# Fitting a minibinder to a fungal effector protein

The surface this binder covered had two kinds of chemistry. On one side, a target helix and a nearby loop displayed charged side chains: lysine, glutamate and arginine. Beside them, phenylalanine, methionine and leucine formed a hydrophobic patch that led into a loop containing prolines. The target was an effector protein from a fungus classified as Agaricomycetes incertae sedis.

Target sequence: MFSLTSSQAKSEMPPKSKSNPQELVKAFVNIAPAATYTFDGDRDSDSAQLCRRERGKPEQCIQVSMQAKKLFETMQNMGYFCQLPFDPSQTHMECTRISK

The starting design was a helical minibinder of 92 residues, which met the target mostly through its fourth helix.

Starting sequence: QFNLFENFKSEKEIKDYFEKFLNEQIERAKGLPKEKSEEIIKELEILLDYLKNKKEIKREELMKAAIGKVQQSALIMIDYAFDKLEEYLKKQ

This is the structural model for those sequences.
């Protein structure tokens, strides 16, 4: 499927696509649920960066329109355990899937 | 599913959690190279002592004391913990 067939009707655009930031996070994580995820964002920012780390692949990141504390909650709700990195000079949070 | 802080019903529970959290961070810092660990432990112990000497703690007080002493992601956890407490209290 070379789908740019994306017969993307213009009406699909923003008002109705209303990409709930939580749904964007879910879609991003569902691509590779077993991967390690990291996120970062200033305490007072309305957006945060979420990245996927997979062995053998370049890191891939998205910008999400939610505060980092909301992203923290969102990752936990999806079953990820999020913790601070061992090196205190790093500002991100690391999330790994709880279930084994 | 597990959500950290979801069951907190008081400022005391937040205080108790962060006292434990700081003790854990101090133990982790002991695993770093010595030059790095001494400075980090010193700042964490200052914050831990501050927290232990308070009967109650408000969001602004804890945040003001923690800035510059813990990682930014720990500040996010503080905000989130107080957000969850506020949600609980509104449901009362």
């Amino acid at each position: 499927m070379f789908s740019l067939t994306s017969s993307q009707a213009k009406s699909e655009m923003p008002p109705k696509s209303k990409s709930n930031p939580q749904e964007l996070v879910k879609a991003f994580v569902n691509i590779a649920p077993a991967a390690t995820y990291t996120f970062d964002g200033d305490r007072d920012s309305d957006s945060a960066q979420l990245c996927r780390r997979e062995r053998g692949k370049p890191e891939q990141c998205i910008q999400v329109s939610m505060q980092a504390k909301k992203l923290f909650e969102t990752m936990q709700n999806m079953g990820y355990f999020c913790q601070l990195p061992f090196d205190p000079s790093q500002t991100h949070m690391e999330c790994t899937r709880i279930s084994k | 599913q597990f959500n950290l802080f979801e069951n907190f019903k008081s400022e005391k529970e937040i205080k108790d959690y962060f006292e434990k959290f700081l003790n854990e961070q101090i133990e982790r810092a002991k695993g770093l190279p010595k030059e790095k660990s001494e400075e980090i432990i010193k700042e964490l112990e200052i914050l831990l002592d501050y927290l232990k000497n308070k009967k109650e703690i408000k969001r602004e007080e804890l945040m003001k004391a923690a800035i510059g002493k813990v990682q930014q992601s720990a500040l996010i956890m503080i905000d989130y913990a107080f957000d969850k407490l506020e949600e609980y209290l509104k449901k009362q």

Every structure and binding outcome here came from computation, and none was measured. In each round, a script edited the parent sequence, meaning the best design up to that point, and the variant was compared with that parent.

## Round 1: F2S

The binder's Phe2, in the loop at the start of the chain, only grazed the target's Gln76. F2S exchanged its aromatic ring for a small hydroxyl group.

The variant's predicted grip on the target neither tightened nor loosened appreciably, so the parent sequence stayed. Ser2 found no lasting partner, while the binder's Asn3 settled against Gln76. The ring apparently contributed little in this pose.

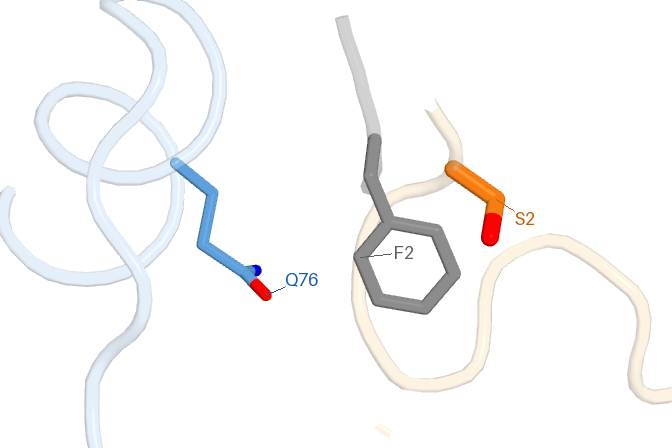
F2S beside the target's Gln76, with the old side chain in gray, the new one in orange and the target residue in blue. The close-ups each come from a single predicted structure, whose polar contacts are dashed; only those that persist from model to model count as bonds in the text.

## Round 2: D83T and K84L

On helix 4, the binder's Asp83 formed a salt bridge with the target's Lys69, and its Lys84 formed another with the target's Glu73. Threonine and leucine removed both binder charges.

From what the model said, the pair likely diminished binding greatly, and it was discarded. The variant could not be placed reliably on the target. Charge pairing with the target helix probably helped position the binder, though this round could not divide the blame between the edits.

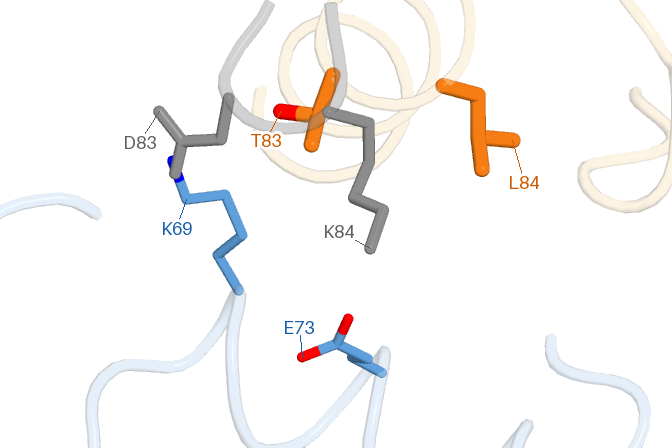
D83T and K84L, shown with the target's Lys69 and Glu73.

## Round 3: D83E

This edit kept the negative charge of the binder's Asp83, partner to the target's Lys69, and lengthened the side chain by one carbon.

The prediction flagged a possible affinity loss, and aspartate stayed. Glu83 still lay against Lys69 and formed the salt bridge, but the binder's Gln71 lost its hydrogen bond to the backbone of the target's Pro85. Accommodating the longer acid may have shifted helix 4.

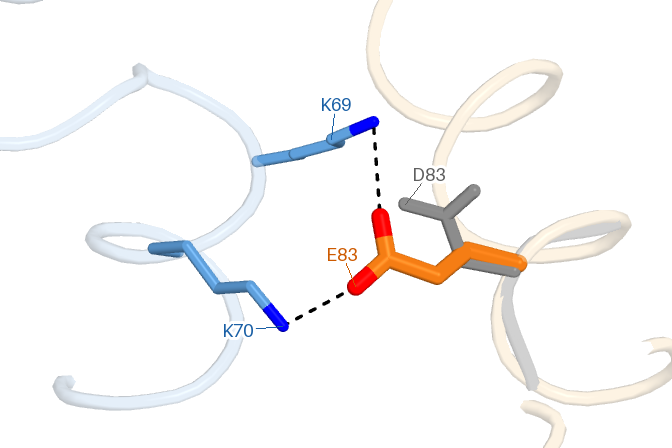
D83E near the target's Lys69 and Lys70.

## Round 4: D83I

Here the binder's Asp83 became isoleucine, putting a branched hydrocarbon opposite the target's Lys69.

For binding to the target, D83I was predicted to be very harmful, and it was dropped. No dependable bound arrangement emerged. Isoleucine cannot offset a lysine's charge, and with the binder's Lys84 intact, changing position 83 was enough to do the damage. Together with D83E, this suggested that charge mattered most here and length also counted.

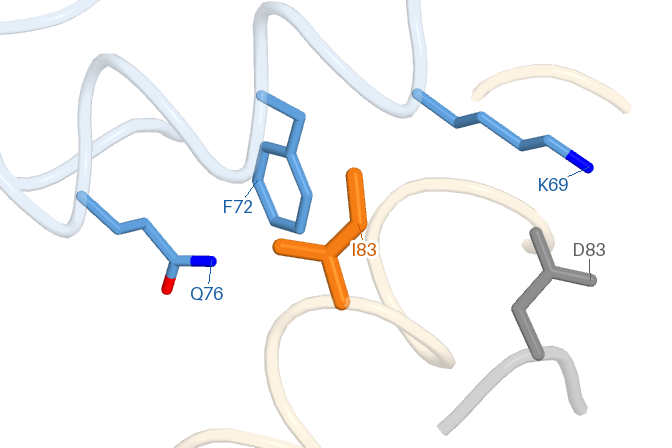
The D83I variant laid onto the earlier design's pose, with the target's Lys69, Phe72 and Gln76.

## Round 5: Q71E

At the start of helix 4, the binder's Gln71 rested on the target's Leu84 and Pro88 and hydrogen-bonded to the backbone of its Pro85 and Asp87. The change turned this amide into an acid.

The modelled hold came out about as tight as before, and the edit was not kept. Glu71 lay against the target's Ser89 and Thr91 instead. A charged glutamate side chain cannot donate hydrogen bonds, so either the original bonds were worth little or the new packing compensated.

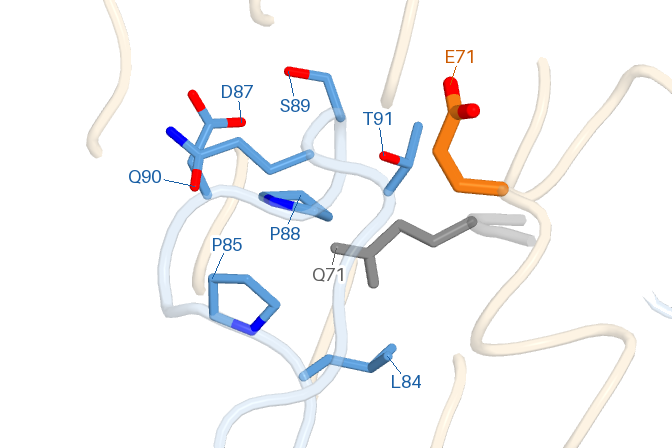
Q71E along the target loop that includes Leu84, Pro85, Asp87, Pro88, Ser89 and Thr91.

## Round 6: F2I

The binder's Phe2, still only brushing the target's Gln76, became isoleucine, which is hydrophobic but has no ring.

The computed grip of the F2I variant was essentially unchanged, and the parent sequence stood. Ile2 reached the target's Phe81 and Ile98. Contacts made by a chain end may be worth little, since holding a mobile segment still has its own cost.

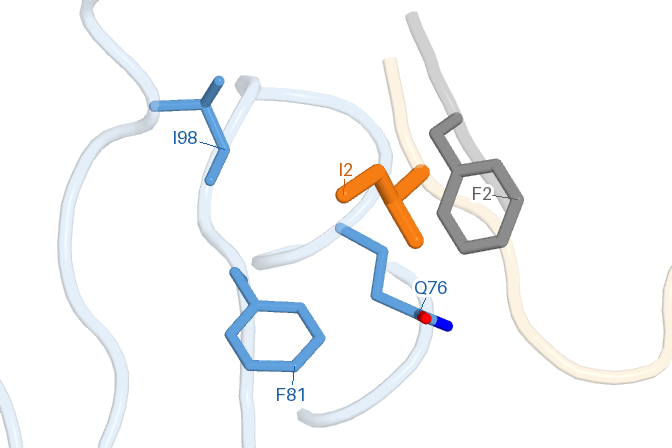
F2I with the target's Gln76, Phe81 and Ile98.

## Round 7: Q25R and S73P

The binder's Gln25, on helix 1, scarcely reached the target's Leu84. Its Ser73, early in helix 4, sat against the target's Leu84 and Met93. They became arginine and proline, respectively.

According to the model, the pair likely enhanced binding, and this variant became the parent sequence. Arg25 stretched across the target's Leu84 and Pro88 and hydrogen-bonded to the backbone of its Pro85. Pro73 kept serine's partners and added the target's Thr91 and His92, while the binder's Gln71 gave up its bonds to the target backbone.

Arginine offers reach and hydrogen-bond donors, and proline offers a rigid, nonpolar ring that suits the first turn of a helix. Either or both could have supplied the gain.

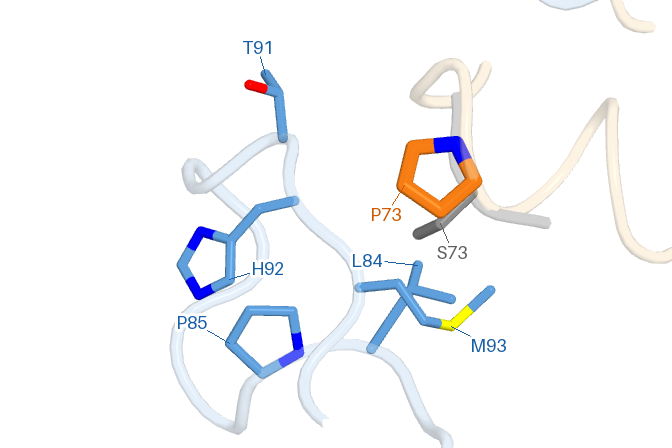
S73P among the target's Leu84, Pro85, Thr91, His92 and Met93.

## Round 8: N3Q

Asn3, in the binder's opening loop, made only glancing contact with the target's Glu73 and Gln76. N3Q moved its amide one carbon farther out.

The edit was flagged as a possible loss of predicted affinity and set aside. The binder's Gln3 and Gln1 both met the target's Phe81, but its Arg28 left the target's Pro88 and its Gln71 left the target's Thr91. Contact at the chain end may have come at the expense of the fit along the target loop.

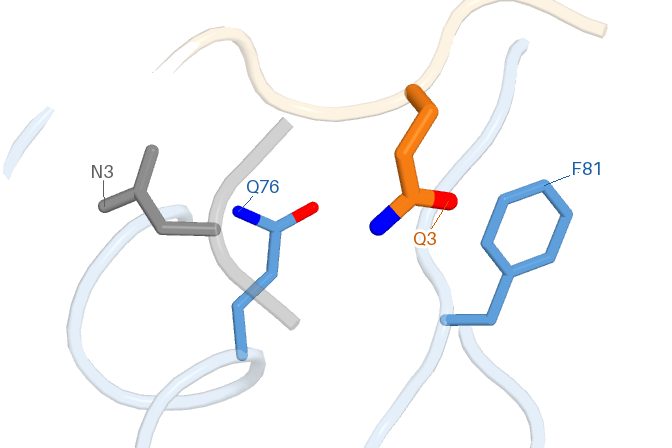
N3Q with the target's Gln76 and Phe81, the old binder laid onto the new pose.

## Round 9: L4E

In the same binder loop, Leu4 used its backbone to hydrogen-bond with the target's Gln76. L4E replaced its hydrophobic side chain with a charged one.

For modelled binding, L4E was harmful, so leucine remained. Glu4 had no persistent target contact, and the binder's Arg25 and Arg28 both came away from the target's Pro88. Glutamate has the same backbone atoms, so leucine's side chain may have been holding the loop in position.

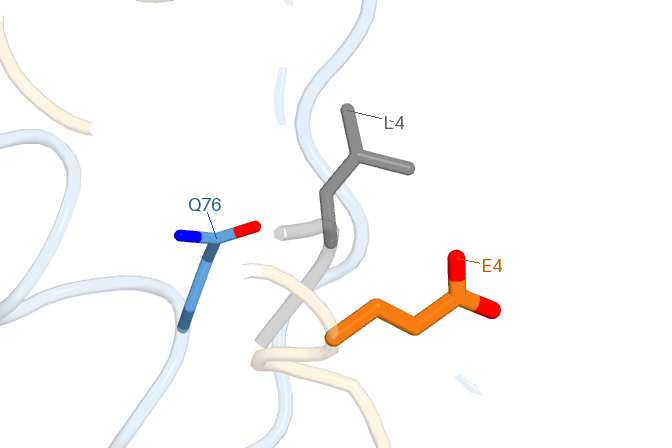
L4E next to the target's Gln76.

## Round 10: R25F

The binder's Arg25 covered the target's Leu84 and Pro88 and hydrogen-bonded to the backbone of its Pro85. The change put phenylalanine there.

The predicted effect was a looser hold, and arginine stayed. Phe25 touched the same leucine and proline but could not make the hydrogen bond, and the binder's Arg28, Ile40 and Gln71 lost contacts along that target loop. Arginine's polar tip or flexibility seemed to offer something that hydrophobic bulk could not.

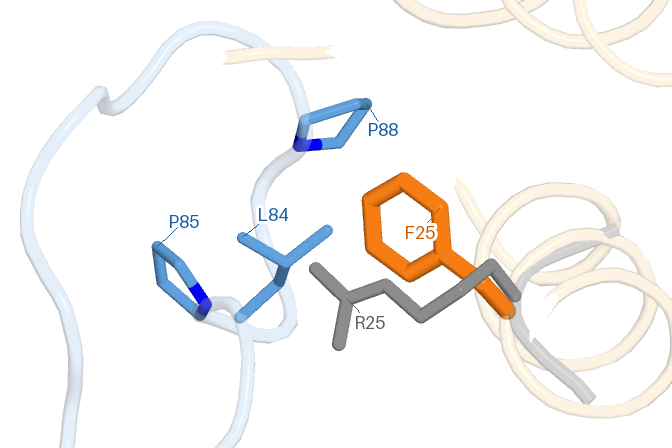
R25F with the target's Leu84, Pro85 and Pro88, the old binder laid onto the new pose.

## Round 11: Q72Y

The binder's Gln72, on helix 4, hydrogen-bonded to the backbone of the target's Arg43. Q72Y introduced a broad aromatic ring.

The variant's grip loosened in the prediction, and it was not carried forward. Tyr72 spread over the target's Gly41, Asp42, Arg43 and Ala68 without making that bond. Hydrogen bonds from the binder's Leu4 and Tyr80 to the target also disappeared. The added packing probably did not repay the lost polar interactions.

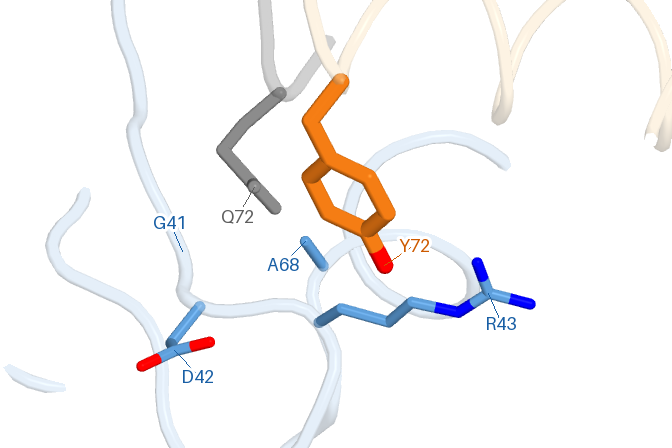
Q72Y with the target's Gly41, Asp42, Arg43 and Ala68.

## Round 12: L75E

Leu75, on the binder's helix 4, was only just in touch with the target's Arg43. L75E substituted a negatively charged side chain.

The model indicated that L75E likely enhanced binding, and it joined the parent sequence. Glu75 formed a salt bridge with Arg43. Elsewhere, the binder's Lys69 paired with the target's Asp42, and the binder's Arg25 bonded to the backbone of the target's Asp87, although some other contacts lapsed. Giving the target's arginine an opposite charge within reach was the likeliest benefit.

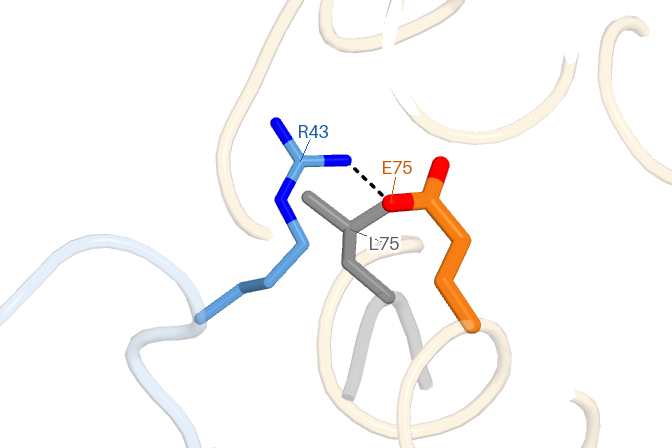
L75E beside the target's Arg43.

## Round 13: F21L

On helix 1, the binder's Phe21 leaned on the target's Leu84. F21L made it smaller while keeping it hydrophobic.

The calculation flagged a possible affinity gain, and the edit entered the parent sequence. Leu21 still met Leu84. The binder's Ile76 now reached the target's Ala68, its Met77 the target's Met93, and its Phe2 the target's Phe81, while some other packing was lost. Less bulk may have let helix 4 settle better, though the contact at position 21 did not itself explain the result.

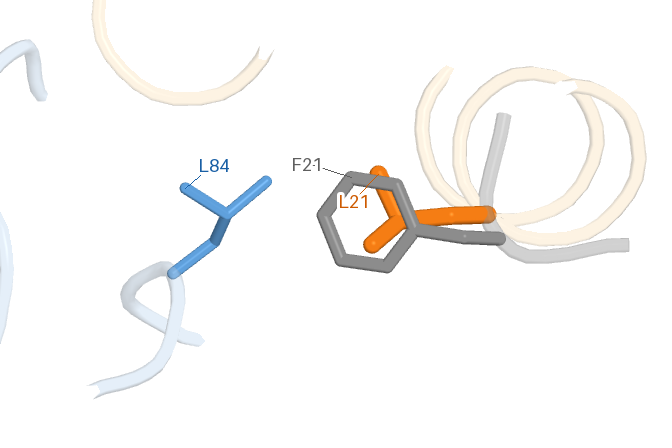
F21L next to the target's Leu84.

## Round 14: F2I and I40V

By now the binder's Phe2 lay against the target's Phe81 and Ile98, and its Ile40, on helix 2, touched the target's Ser89. Both edits introduced smaller hydrophobic residues.

For predicted binding, the pair was inconsequential, and neither was adopted. Ile2 kept only Ile98, while Val40 touched the target's Pro88 as well as Ser89. Both positions may have been tolerant, or small effects may have cancelled.

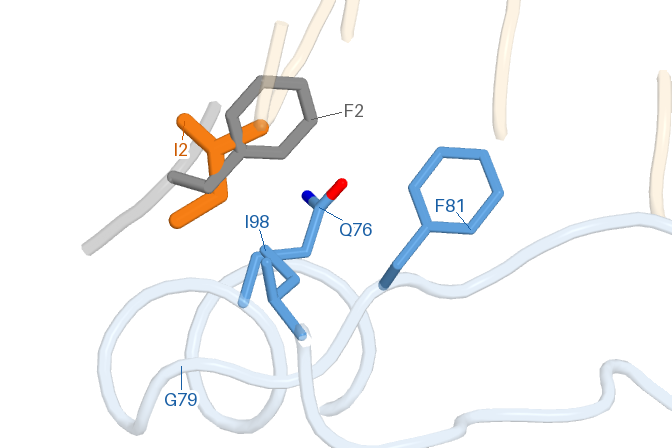
F2I with the target's Gln76, Gly79, Phe81 and Ile98.

## Round 15: F2H and R59M

Histidine replaced the binder's Phe2, which rested on the target's Phe81 and Ile98. Methionine replaced the binder's Arg59, on helix 3, whose positive charge sat near that of the target's Lys69.

The computed hold on the target was looser, and the parent sequence stayed. His2 only skimmed the target's Ile98 and Lys100, Met59 had no stable target contact, and the binder's Pro73 left the target's Leu84. Lost packing may have outweighed any relief from charge repulsion, but neither edit was tested alone.

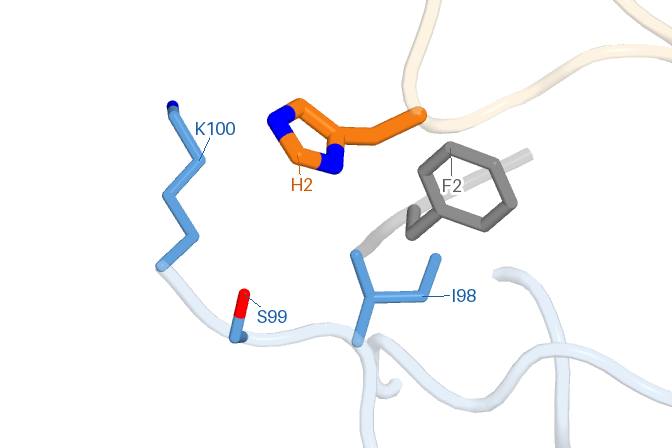
F2H with the target's Ile98, Ser99 and Lys100, the old binder laid onto the new pose.

## Round 16: E75H and Y80M

Both edits fell on helix 4. The binder's Glu75, salt-bridged to the target's Arg43, became histidine. Its Tyr80, lying across the target's Lys69, Phe72 and Glu73, became methionine.

The variant's modelled grip loosened sharply, and both edits were dropped. His75 touched Arg43 without a salt bridge, while Met80 kept tyrosine's partners. The missing charge was a plausible cause, but a flexible methionine may also have covered the surface less well than a flat ring.

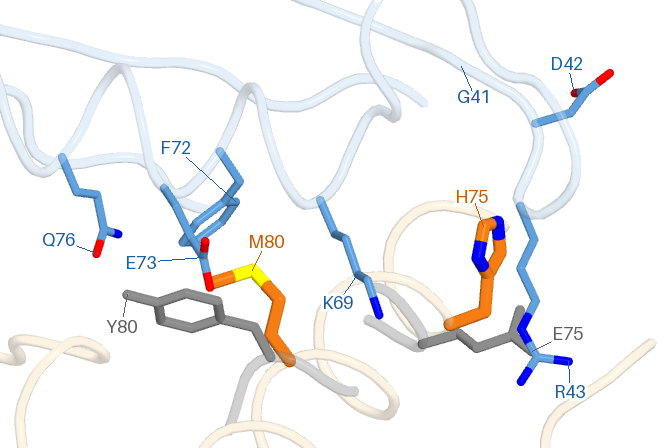
Y80M and E75H, with target residues including Arg43, Lys69, Phe72 and Glu73.

## Round 17: R59K and E75D

These edits preserved charge. The binder's Arg59, near the target's Lys69, became lysine, and its Glu75, paired with the target's Arg43, became the shorter aspartate.

By the model's account, the pair likely diminished binding, and it was not kept. Lys59 remained near a like charge, and Asp75 still bridged to Arg43. However, the binder's Gln72 lost its bond to that arginine's backbone, and its Val70 left the target's Ser89. A shorter acid may have tugged helix 4 out of place, though R59K could also have contributed.

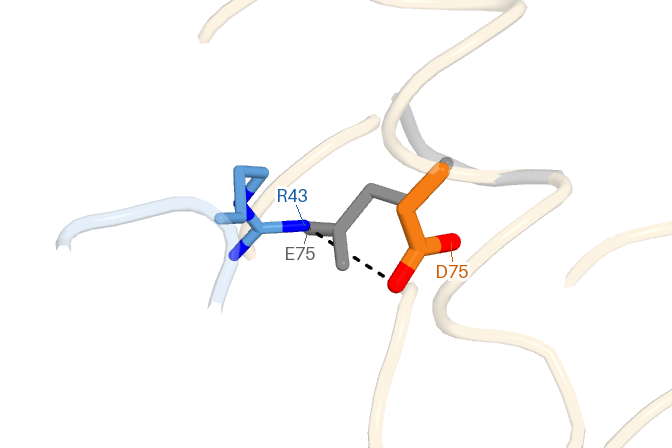
E75D beside the target's Arg43.

## Round 18: I40V

This time the binder's Ile40, which touched the target's Ser89, was trimmed to valine with no accompanying edit.

The prediction pointed to little or no change in affinity, so isoleucine stayed. Val40 again met the target's Pro88 and Ser89, and the binder's Arg28 gained a hydrogen bond to the backbone of the target's Phe86. Either branched side chain seemed adequate here.

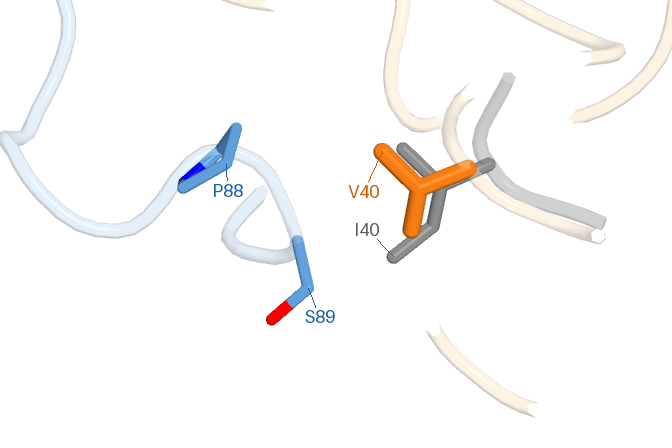
I40V with the target's Pro88 and Ser89.

## Round 19: L32R and I76D

The binder's Leu32, in a loop, touched the target's Pro88. Its Ile76, on helix 4, nestled among the target's Arg43, Ala68, Lys69 and Met93. They became arginine and aspartate, respectively.

For binding to the target, the pair was computed to be severely harmful, and it was discarded. The model found no trustworthy placement for the binder. Despite the positive charges nearby, Asp76 would probably have had to shed water to sit against alanine and methionine, which is costly for an acid. The share due to L32R remained unknown.

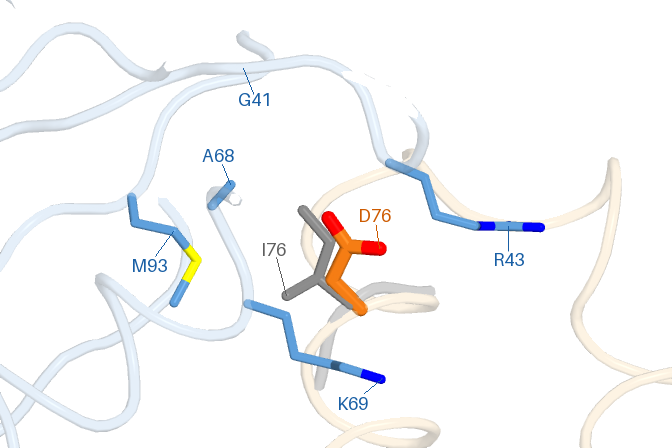
I76D with the target's Gly41, Arg43, Ala68, Lys69 and Met93.

## What this target wants from a binder

The best design carried F21L, Q25R, S73P and L75E. It was predicted to bind far better than the starting design, and its interface was modelled with confidence.

Final sequence: QFNLFENFKSEKEIKDYFEKLLNERIERAKGLPKEKSEEIIKELEILLDYLKNKKEIKREELMKAAIGKVQQPAEIMIDYAFDKLEEYLKKQ

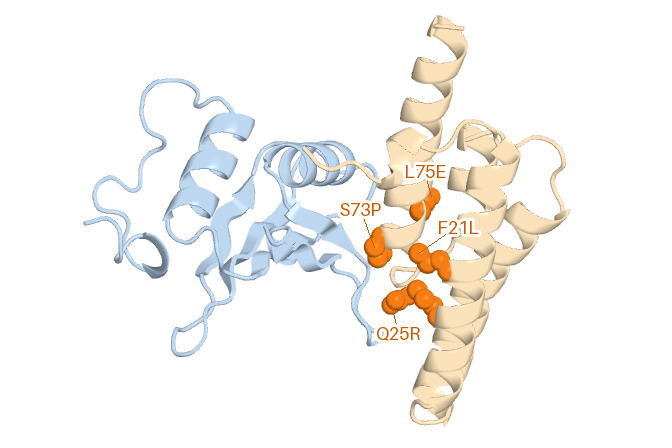
The whole final complex, with the target in pale blue, the binder in pale orange and the side chains that differ from the start as orange spheres.

The predictions favored a helix 4 with a nonpolar core and charged edges. The binder's Pro73, Ile76, Met77 and Tyr80 covered the patch around the target's Ala68, Phe72, Leu84 and Met93. Alongside them, the binder's Glu75, Asp79 and Asp83 paired with the target's Arg43 and Lys69, and its Lys84 with the target's Glu73. Length appeared to matter as well as charge, with aspartate preferred at binder position 83 and, less certainly, glutamate over aspartate at 75.

Against the target loop from Leu84 to Ser89, the predictions favored leucine over phenylalanine at binder position 21, and an arginine at 25 that could both pack and bond to the backbone. Binder positions 2, 40 and 71 tolerated some substitutions without any predicted gain.

The results argued against removing the binder's acids at 75 and 83, putting a bulky ring at 72, lengthening Asn3, making position 4 acidic, or charging the hydrophobic positions 32 and 76 together. Added contacts alone were a poor guide, because several variants touched more of the target at the edited site while losing interactions elsewhere.